# A nanobody against an acidic face of DnaK

How does a binder grip a surface crowded with carboxylates? This site on the molecular chaperone DnaK mixed acidic side chains with a few hydrophobic ones across helices, strands and loops. Every polar group buried there would give up water and need a new partner.

The target sequence: MAAIIGIDLGTTRSAVAHIKDGEPEIIENSEGERVTPSIVAFDDGERLVGKPAKNQMVTNEENTVKSIKRHMGEDYTVTLEGEEYTPQEISSMILQKLKQDAEDKIGEEVTKAVITVPAHFDDTQRQATKDAGEIAGLEVERILNEPTAASFFSIRIR

The starting nanobody: EVQLVESGGGLVEAGGSLRLSCVASGLTFSRWAMAWFRQVPGQEREFVSHISRKGDKTYYADSVKGRFTISRDNAKNAMYLQMNELKPDDTAVYYCAADLGFPKNADNPRKYNFWGQGTQVTVSS

Co-folded model of the target and the binder:
Amino acid sequence: MAAIIGIDLGTTRSAVAHIKDGEPEIIENSEGERVTPSIVAFDDGERLVGKPAKNQMVTNEENTVKSIKRHMGEDYTVTLEGEEYTPQEISSMILQKLKQDAEDKIGEEVTKAVITVPAHFDDTQRQATKDAGEIAGLEVERILNEPTAASFFSIRIR
Amino acid sequence: EVQLVESGGGLVEAGGSLRLSCVASGLTFSRWAMAWFRQVPGQEREFVSHISRKGDKTYYADSVKGRFTISRDNAKNAMYLQMNELKPDDTAVYYCAADLGFPKNADNPRKYNFWGQGTQVTVSS
């Protein structure tokens, strides 16, 4: 039985919730926090995501990416240790960490997700977000607008 | 839907050779690094080999160095494992896997996004 998660993939911070019986429950990440910085870095061939990436970005600016959501849907690439990555590929690394943190807390494989986007995202930006989920190994059940997703998540965090 | 399909497994006598293939669909193959893992029932998956997106960097577990060769053909969406000088200890189900292309921690199964269903390799003495 595969679990379903809800993901808020934000410009600076992201969060994940377990969707159980239609109700979201926020999941703490591997650092014990409810939010994960939307930052990816490569350090000597090692991928860092979230707080570890943020902690080293001042000394590794050239191989650290923040705010990738601003480029979703664009013909844009970032170079990390000599390799080019698209916005959806970078976003997928964030999504993969959220997926893995959720799996660790739930104790089950996670295969399905609902992902939020800004209401103003166009079709190309929404497709790039869906592509990021697929790259991360998630079946994206729905793309939700952030105002709807905020209501959805906040019902259970109190 | 992403699919990775292994083939080329079988029964072979010790000292023999096999060539495994992994054909990918549902992804842009050249964007992905690829790996082989193997698993004996009751044990965790063991790293065998990893190959970069372009095929210009290869990595091997110590137990297979000099005997196994990983390669890829991006035009055919395929990865291969040439296995020479096979030993009974090489008996396992062999899996292909895909990840976004960095070499460190290639032996960690958690880094891989997609997996095949596996092909059985049996080496008799």
């Amino acid at each position: 039985m595969a679990a379903i998660i809800g993901i808020d993939l934000g410009t600076t911070r992201s969060a994940v919730a377990h969707i159980k019986d239609g109700e979201p429950e926020i999941i703490e990440n591997s650092e014990g926090e409810r939010v994960t910085p939307s930052i990816v870095a490569f350090d000597d061939g090692e991928r860092l995501v979230g707080k570890p990436a943020k902690n080293q970005m001042v000394t590794n600016e050239e191989n650290t990416v923040k705010s990738i959501k601003r480029h979703m849907g664009e013909d844009y690439t970032v170079t990390l240790e000599g390799e080019e990555y698209t916005p959806q590929e970078i976003s997928s690394m964030i999504l993969q960490k959220l997926k893995q943190d959720a799996e660790d807390k739930i104790g089950e494989e996670v295969t399905k997700a609902v992902i939020t986007v800004p209401a103003h995202f166009d079709d190309t930006q929404r497709q790039a977000t869906k592509d990021a989920g697929e790259i991360a190994g998630l079946e994206v059940e729905r793309i939700l607008n952030e105002p709807t997703a905020a209501s959805f998540f906040s019902i259970r965090i109190r | 839907e992403v699919q990775l399909v292994e083939s080329g497994g079988g029964l072979v006598e010790a000292g023999g050779s096999l060539r495994l293939s992994c054909v990918a669909s549902g992804l842009t193959f050249s964007r992905w690094a690829m790996a082989w893992f193997r698993q004996v029932p009751g044990q965790e998956r063991e790293f065998v080999s990893h190959i970069s997106r372009k095929g210009d960097k290869t990595y091997y577990a110590d137990s297979v160095k000099g005997r196994f060769t990983i390669s890829r053909d991006n035009a055919k969406n395929a990865m291969y494992l040439q296995m020479n000088e096979l030993k009974p200890d090489d008996t396992a189900v062999y899996y292909c896997a895909a990840d976004l292309g960095f070499p460190k921690n290639a032996d960690n199964p958690r880094k891989y996004n997609f997996w095949g269903q596996g092909t059985q390799v049996t080496v008799s003495s």

All structures and binding outcomes here were computed, and none was measured. Numbering runs sequentially along each chain, without an antibody scheme. Mutations always refer to the nanobody, and each mutant was compared with its parent, the leading design at that point. Only a predicted improvement replaced the parent.

## Arg31Val, Leu100Asn and Gly101Asn

Together, Arg31Val in CDR1 and Leu100Asn and Gly101Asn in CDR3 were predicted to impair binding severely. Arg31 had formed a salt bridge with DnaK's Glu89, Leu100 had rested against its Glu89, Met93 and Ile135, and Gly101 had grazed its Tyr85. The mutant could not be placed reliably, leaving the cause unresolved.

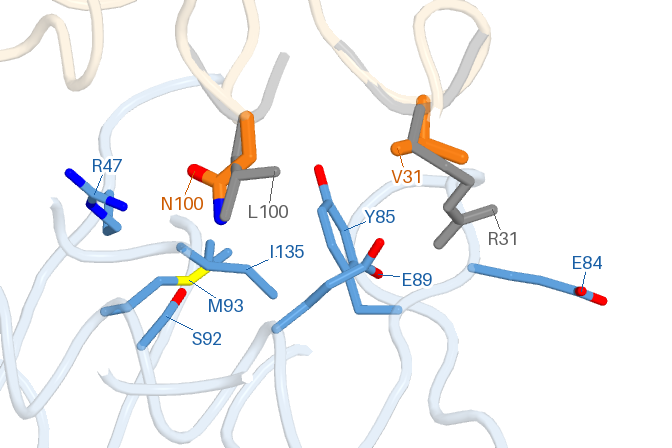
Leu100Asn and Arg31Val, overlaid on the parent's pose near Glu89, Met93 and Ile135, with old side chains gray, new ones orange and target residues blue. Each close-up shows one of several predicted models, with close polar atoms joined by dashes; a bond that most other predictions lack is treated as absent in the text.

## Phe114Gly

Phe114Gly, in CDR3, was predicted to impair binding. The ring had lain against the target's Ile135, whereas glycine made no lasting contact, probably leaving hydrophobic surface uncovered. The nanobody's Lys104 also lost its backbone hydrogen bond to DnaK's Gly45.

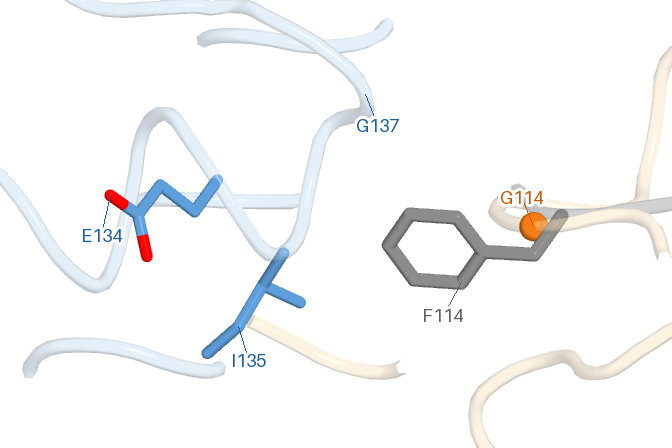
Phe114Gly beside target Glu134, Ile135 and Gly137.

## Leu100Val

Predicted binding improved with Leu100Val, which became the parent. Valine kept leucine's contacts with DnaK's Glu89, Met93 and Ile135, while the nanobody's Asp99 gained a salt bridge to the target's Arg47. Perhaps the shorter side chain let the loop settle differently.

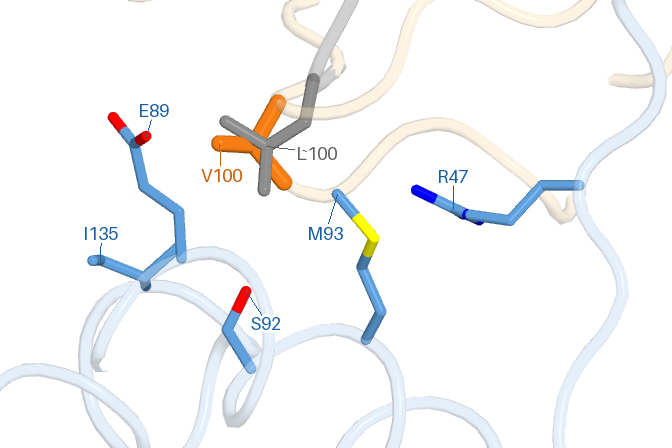
Leu100Val among target Arg47, Glu89, Met93 and Ile135.

## Pro109Leu and Lys111Leu

The CDR3 pair Pro109Leu and Lys111Leu was predicted to improve binding and was carried forward. Neither residue at 109 held a steady contact. Lys111 had only brushed DnaK, but Leu111 hydrogen-bonded to its Gln96 through the backbone. The nanobody's Arg110 did likewise, and its Asn113 reached the target's Ala136. That suggested a reshaped loop, without showing which mutation was responsible.

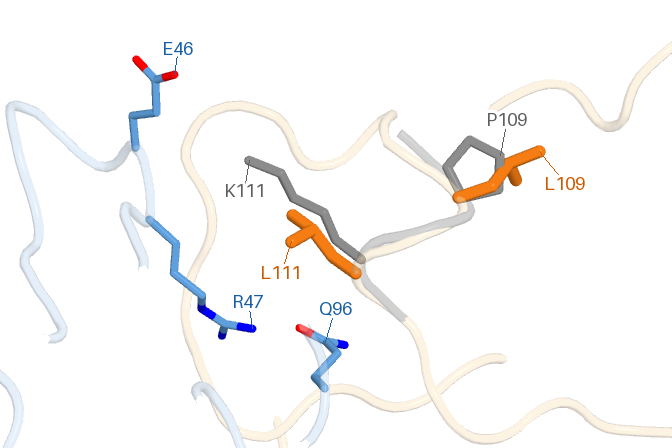
Lys111Leu and Pro109Leu with target Glu46, Arg47 and Gln96.

## Trp32Leu and Val100Asn

Combining Trp32Leu in CDR1 with Val100Asn greatly impaired predicted binding. Leucine lost tryptophan's contact with DnaK's Ile135. Asparagine still touched that residue and hydrogen-bonded to the target's Ser92, but left its Glu89 and Met93. The new bond probably could not repay the lost hydrophobic burial.

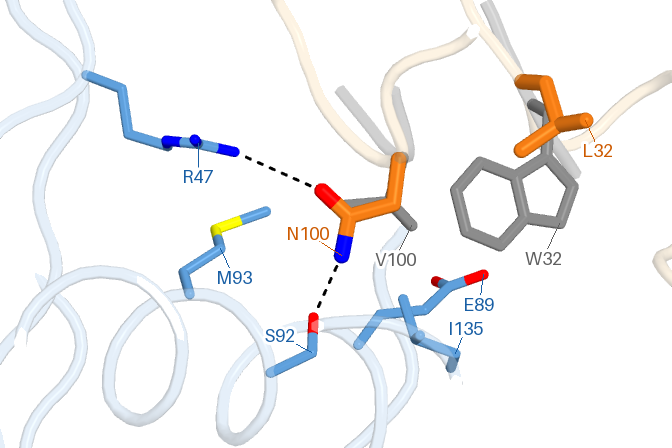
Val100Asn and Trp32Leu near target Ser92, Met93 and Ile135.

## Val100Leu, Phe102Pro and Leu111Lys

Val100Leu, Phe102Pro and Leu111Lys, all in CDR3, were together predicted to improve binding, giving a new parent. Phe102 had merely skimmed the target, while proline nestled against DnaK's Phe42, Gly45, Glu46 and Arg47. The backbones of Leu100 and Gly101 gained hydrogen bonds to the target's Tyr85 and Arg47, respectively. In exchange, position 100 left DnaK's Ile135, Lys111 only grazed its Gln96, and the nanobody's Asp99 and Arg53 lost salt bridges. Proline may have fixed a useful turn, though its contribution was not isolated.

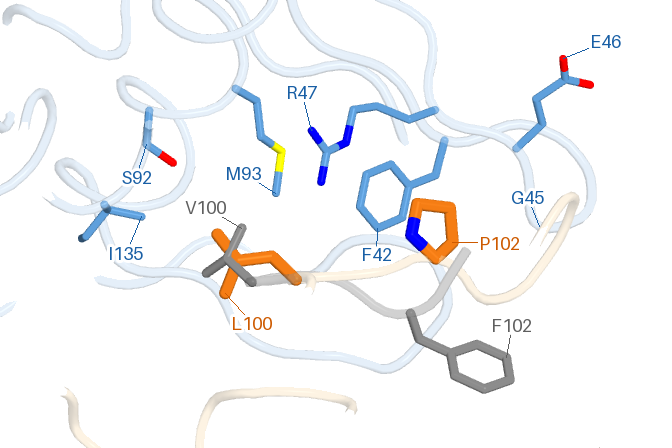
Val100Leu and Phe102Pro with target Phe42, Gly45, Arg47 and Met93.

## Pro102Ile and Pro103Ala

A large loss of binding was predicted for Pro102Ile with Pro103Ala. Isoleucine touched DnaK's Phe42, Gly45 and Glu81 but left Glu46 and Arg47, and alanine lost Pro103's faint contact with Gly45. Backbone hydrogen bonds from the nanobody's Gly101 and Lys104 also vanished, suggesting that one or both prolines had shaped the loop.

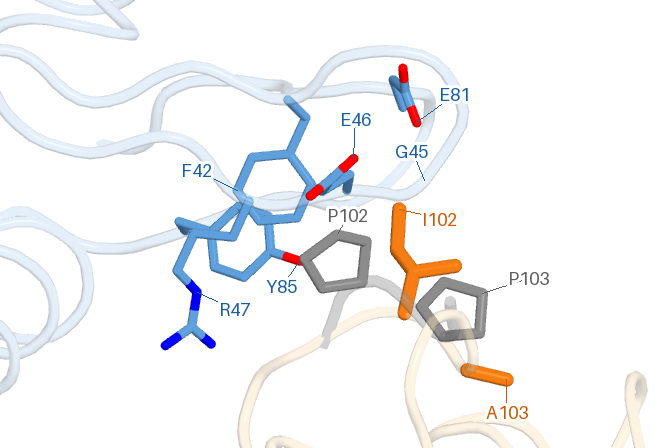
Pro102Ile and Pro103Ala near target Phe42, Gly45, Arg47 and Glu81.

## Asn105Leu and Arg110Gly

Asn105Leu and Arg110Gly, both in CDR3, were predicted to impair binding sharply. Leucine made fuller contact with DnaK's Glu46 than asparagine had. Arg110, however, had hydrogen-bonded to the target's Gln96 and Gln100 and formed salt bridges with its Glu103 and Asp104. Glycine retained only a glancing touch on Gln96, making that lost network the likelier cause.

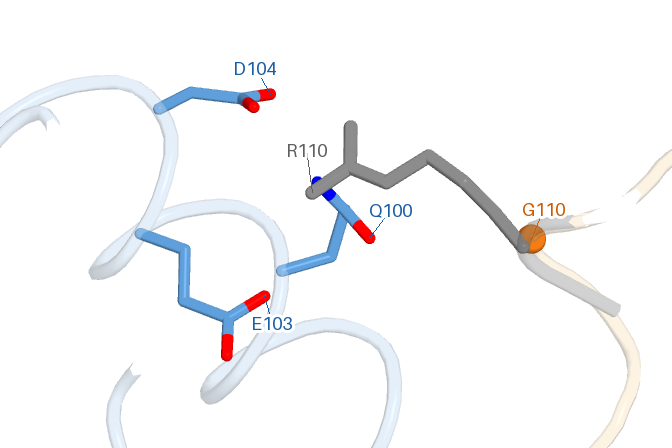
Arg110Gly opposite target Gln100, Glu103 and Asp104.

## Tyr112Thr

Tyr112Thr, in CDR3, strongly impaired predicted binding. Both residues only grazed DnaK's Gln96, so direct contacts did not explain it. Elsewhere, new salt bridges appeared, but the nanobody's Lys104 and Arg110 lost backbone hydrogen bonds. The ring may have braced the loop.

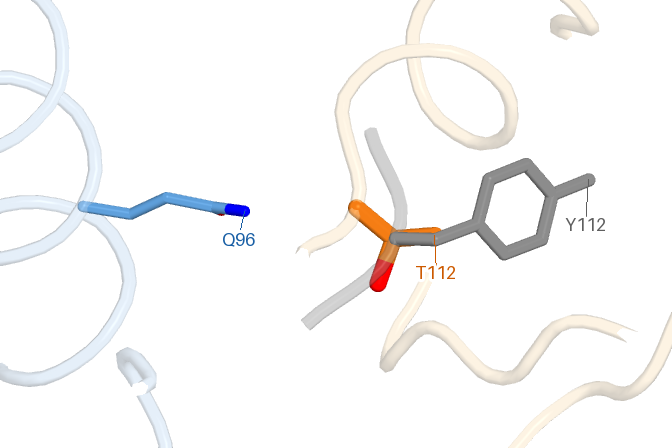
Tyr112Thr beside target Gln96.

## Arg110Tyr

On its own, Arg110Tyr was predicted to impair binding greatly. Tyrosine still leaned on DnaK's Gln100 but lost arginine's hydrogen bonds and its salt bridges to the target's Glu103 and Asp104. Bulk apparently could not replace a positive charge beside those carboxylates.

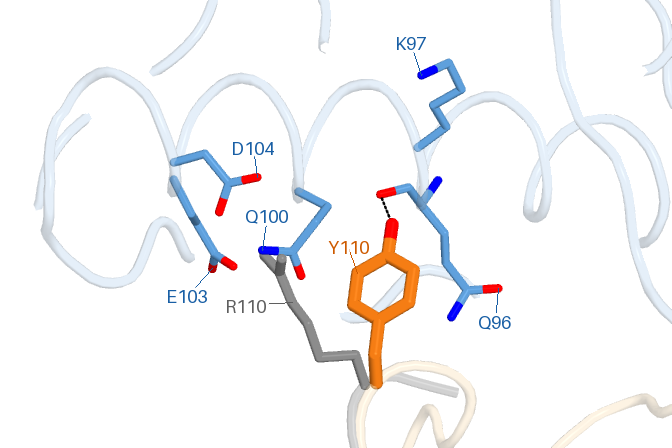
Arg110Tyr facing target Gln100, Glu103 and Asp104.

## Leu100Lys, Arg110Tyr and Asn113Tyr

Binding was predicted to be severely impaired by the CDR3 trio Leu100Lys, Arg110Tyr and Asn113Tyr. Lysine gained a salt bridge to DnaK's Glu89 but left its Met93, and Tyr110 again lacked arginine's salt bridges. Tyr113 traded a hydrogen bond to the target's Ile135 backbone for contacts with its Gln96, Ile135 and Ala136, while the nanobody's Phe114 lost touch with Ile135. Since Arg110Tyr had been costly alone, the other mutations were hard to judge.

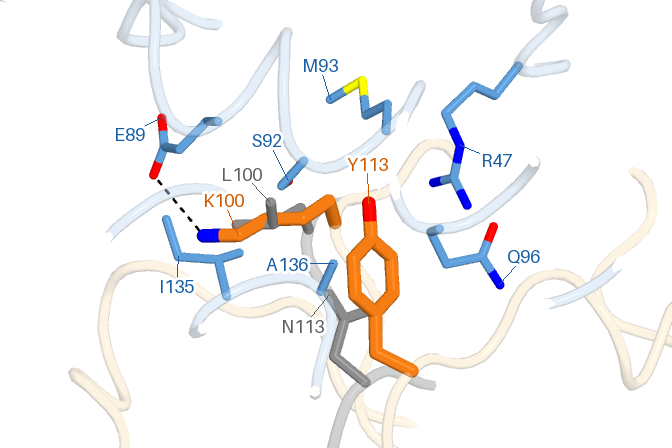
Leu100Lys and Asn113Tyr with target Glu89, Met93, Gln96 and Ile135.

## Arg31His, Gly101Ser and Tyr112Ser

With Arg31His, Gly101Ser and Tyr112Ser, predicted binding was heavily impaired. In the parent, Arg31 had engaged DnaK's Glu89 and Glu84 backbone, Gly101 had bonded to its Arg47, and Tyr112 had brushed its Gln96. Mostly neutral histidine would be a poor salt-bridge partner, but no dependable pose emerged to test that explanation.

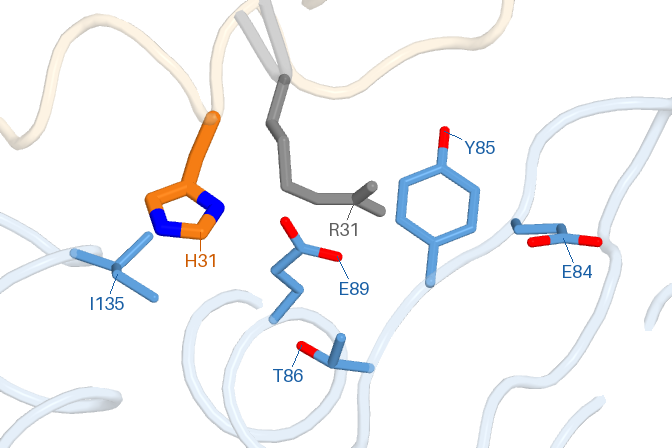
Arg31His near target Glu84, Tyr85 and Glu89.

## Pro103Val and Arg110Leu

Pairing Pro103Val with Arg110Leu was predicted to impair binding substantially. Valine met DnaK's Glu83, where proline had grazed its Gly45. Leucine kept none of arginine's contacts with the target, consistent with a need for charge at 110, although valine may have contributed.

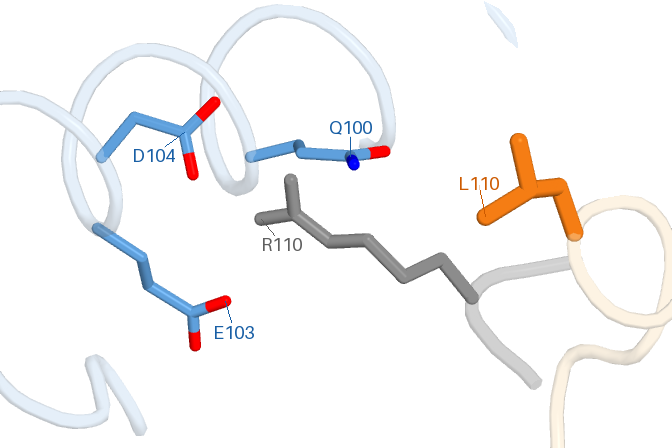
Arg110Leu with target Gln100, Glu103 and Asp104.

## Pro102Ala and Asn113Leu

Pro102Ala with Asn113Leu greatly impaired predicted binding. Alanine kept proline's contacts with DnaK's Phe42 and Arg47 but not Gly45 or Glu46. Leucine touched the target's Gln96 and Ala136 but could not reproduce asparagine's hydrogen bond. The nanobody's Leu100 and Gly101 lost backbone hydrogen bonds too, again hinting at a disturbed turn.

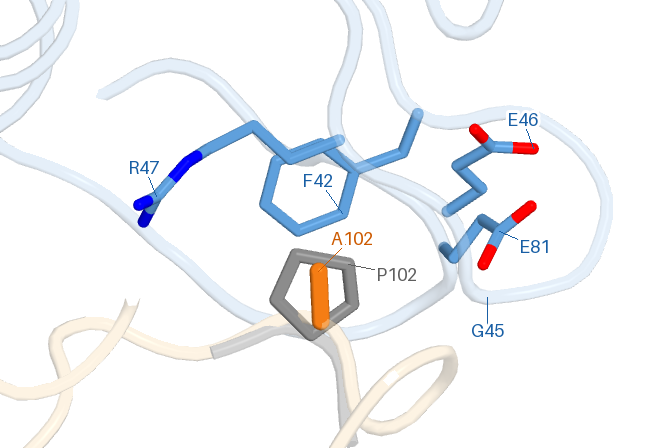
Pro102Ala against target Phe42, Gly45, Glu46 and Arg47.

## Leu100Phe

For Leu100Phe, the prediction was severely impaired binding. The ring kept leucine's contacts with DnaK's Glu89 and Met93 and added Ile135. Yet its backbone hydrogen bond switched from the target's Tyr85 to Arg47, and the nanobody's Gly101 lost its own bond to Arg47. The extra bulk plausibly displaced the loop.

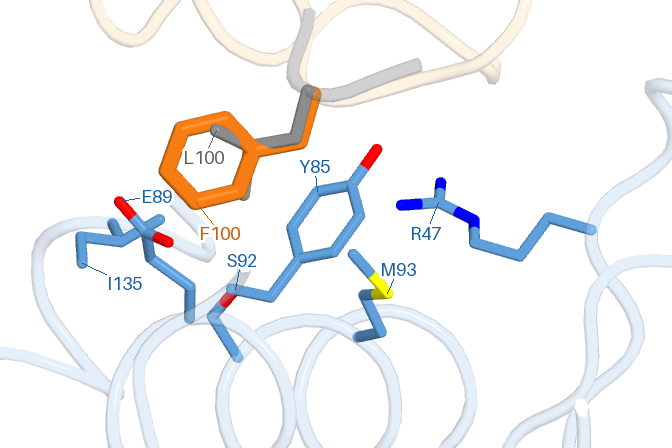
Leu100Phe among target Arg47, Tyr85, Met93 and Ile135.

## Leu100Gly

Leu100Gly was predicted to impair binding drastically, and the mutant had no trustworthy placement. Removing the side chain that had lain against DnaK's Glu89 and Met93 presumably left a cavity and loosened the loop.

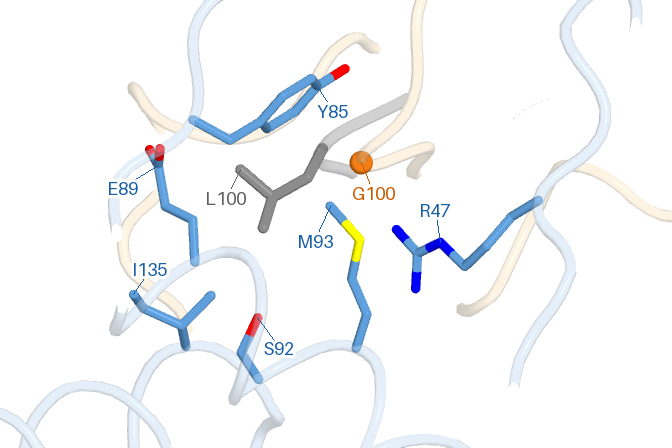
Leu100Gly near target Tyr85, Glu89 and Met93.

## What this target wants

The best design came from Val100Leu, Phe102Pro and Leu111Lys. Because two of those mutations were reversions, it differed from the start only by Phe102Pro and Pro109Leu. It was predicted to bind far better than the start, with a confidently modelled interface.

Its sequence: EVQLVESGGGLVEAGGSLRLSCVASGLTFSRWAMAWFRQVPGQEREFVSHISRKGDKTYYADSVKGRFTISRDNAKNAMYLQMNELKPDDTAVYYCAADLGPPKNADNLRKYNFWGQGTQVTVSS

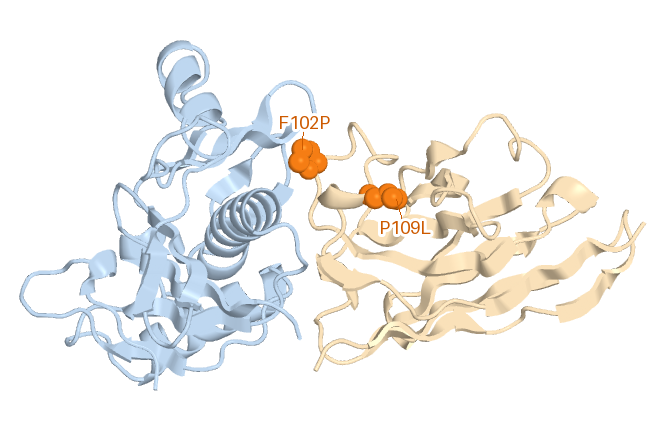
The final complex, with DnaK pale blue, the nanobody pale orange and side chains that differ from the start as orange spheres.

The predictions favored positive charges matched to particular carboxylates, most clearly the nanobody's Arg110 at DnaK's Glu103 and Asp104. Arg31 and CDR2's Arg53 paired with the target's Glu89 and Glu83, though neither was tested alone. The models also favored a medium aliphatic side chain, leucine or valine, at binder position 100 against DnaK's Met93, and aromatic cover over its Ile135 from Phe114 and probably Trp32.

Within CDR3, they favored Pro102 against the target's Phe42 and Gly45 to Arg47, backbone hydrogen bonds from Gly101 and Lys104, and a supporting Tyr112. Asn113, bonded to the target's backbone, was never changed alone.

The predictions argued against neutral residues at 110, glycine or a bulky ring at 100, and shrinking the aromatics at 112 or 114. Extra contacts offered little predicted benefit when the loop's backbone hydrogen bonds were lost along the way.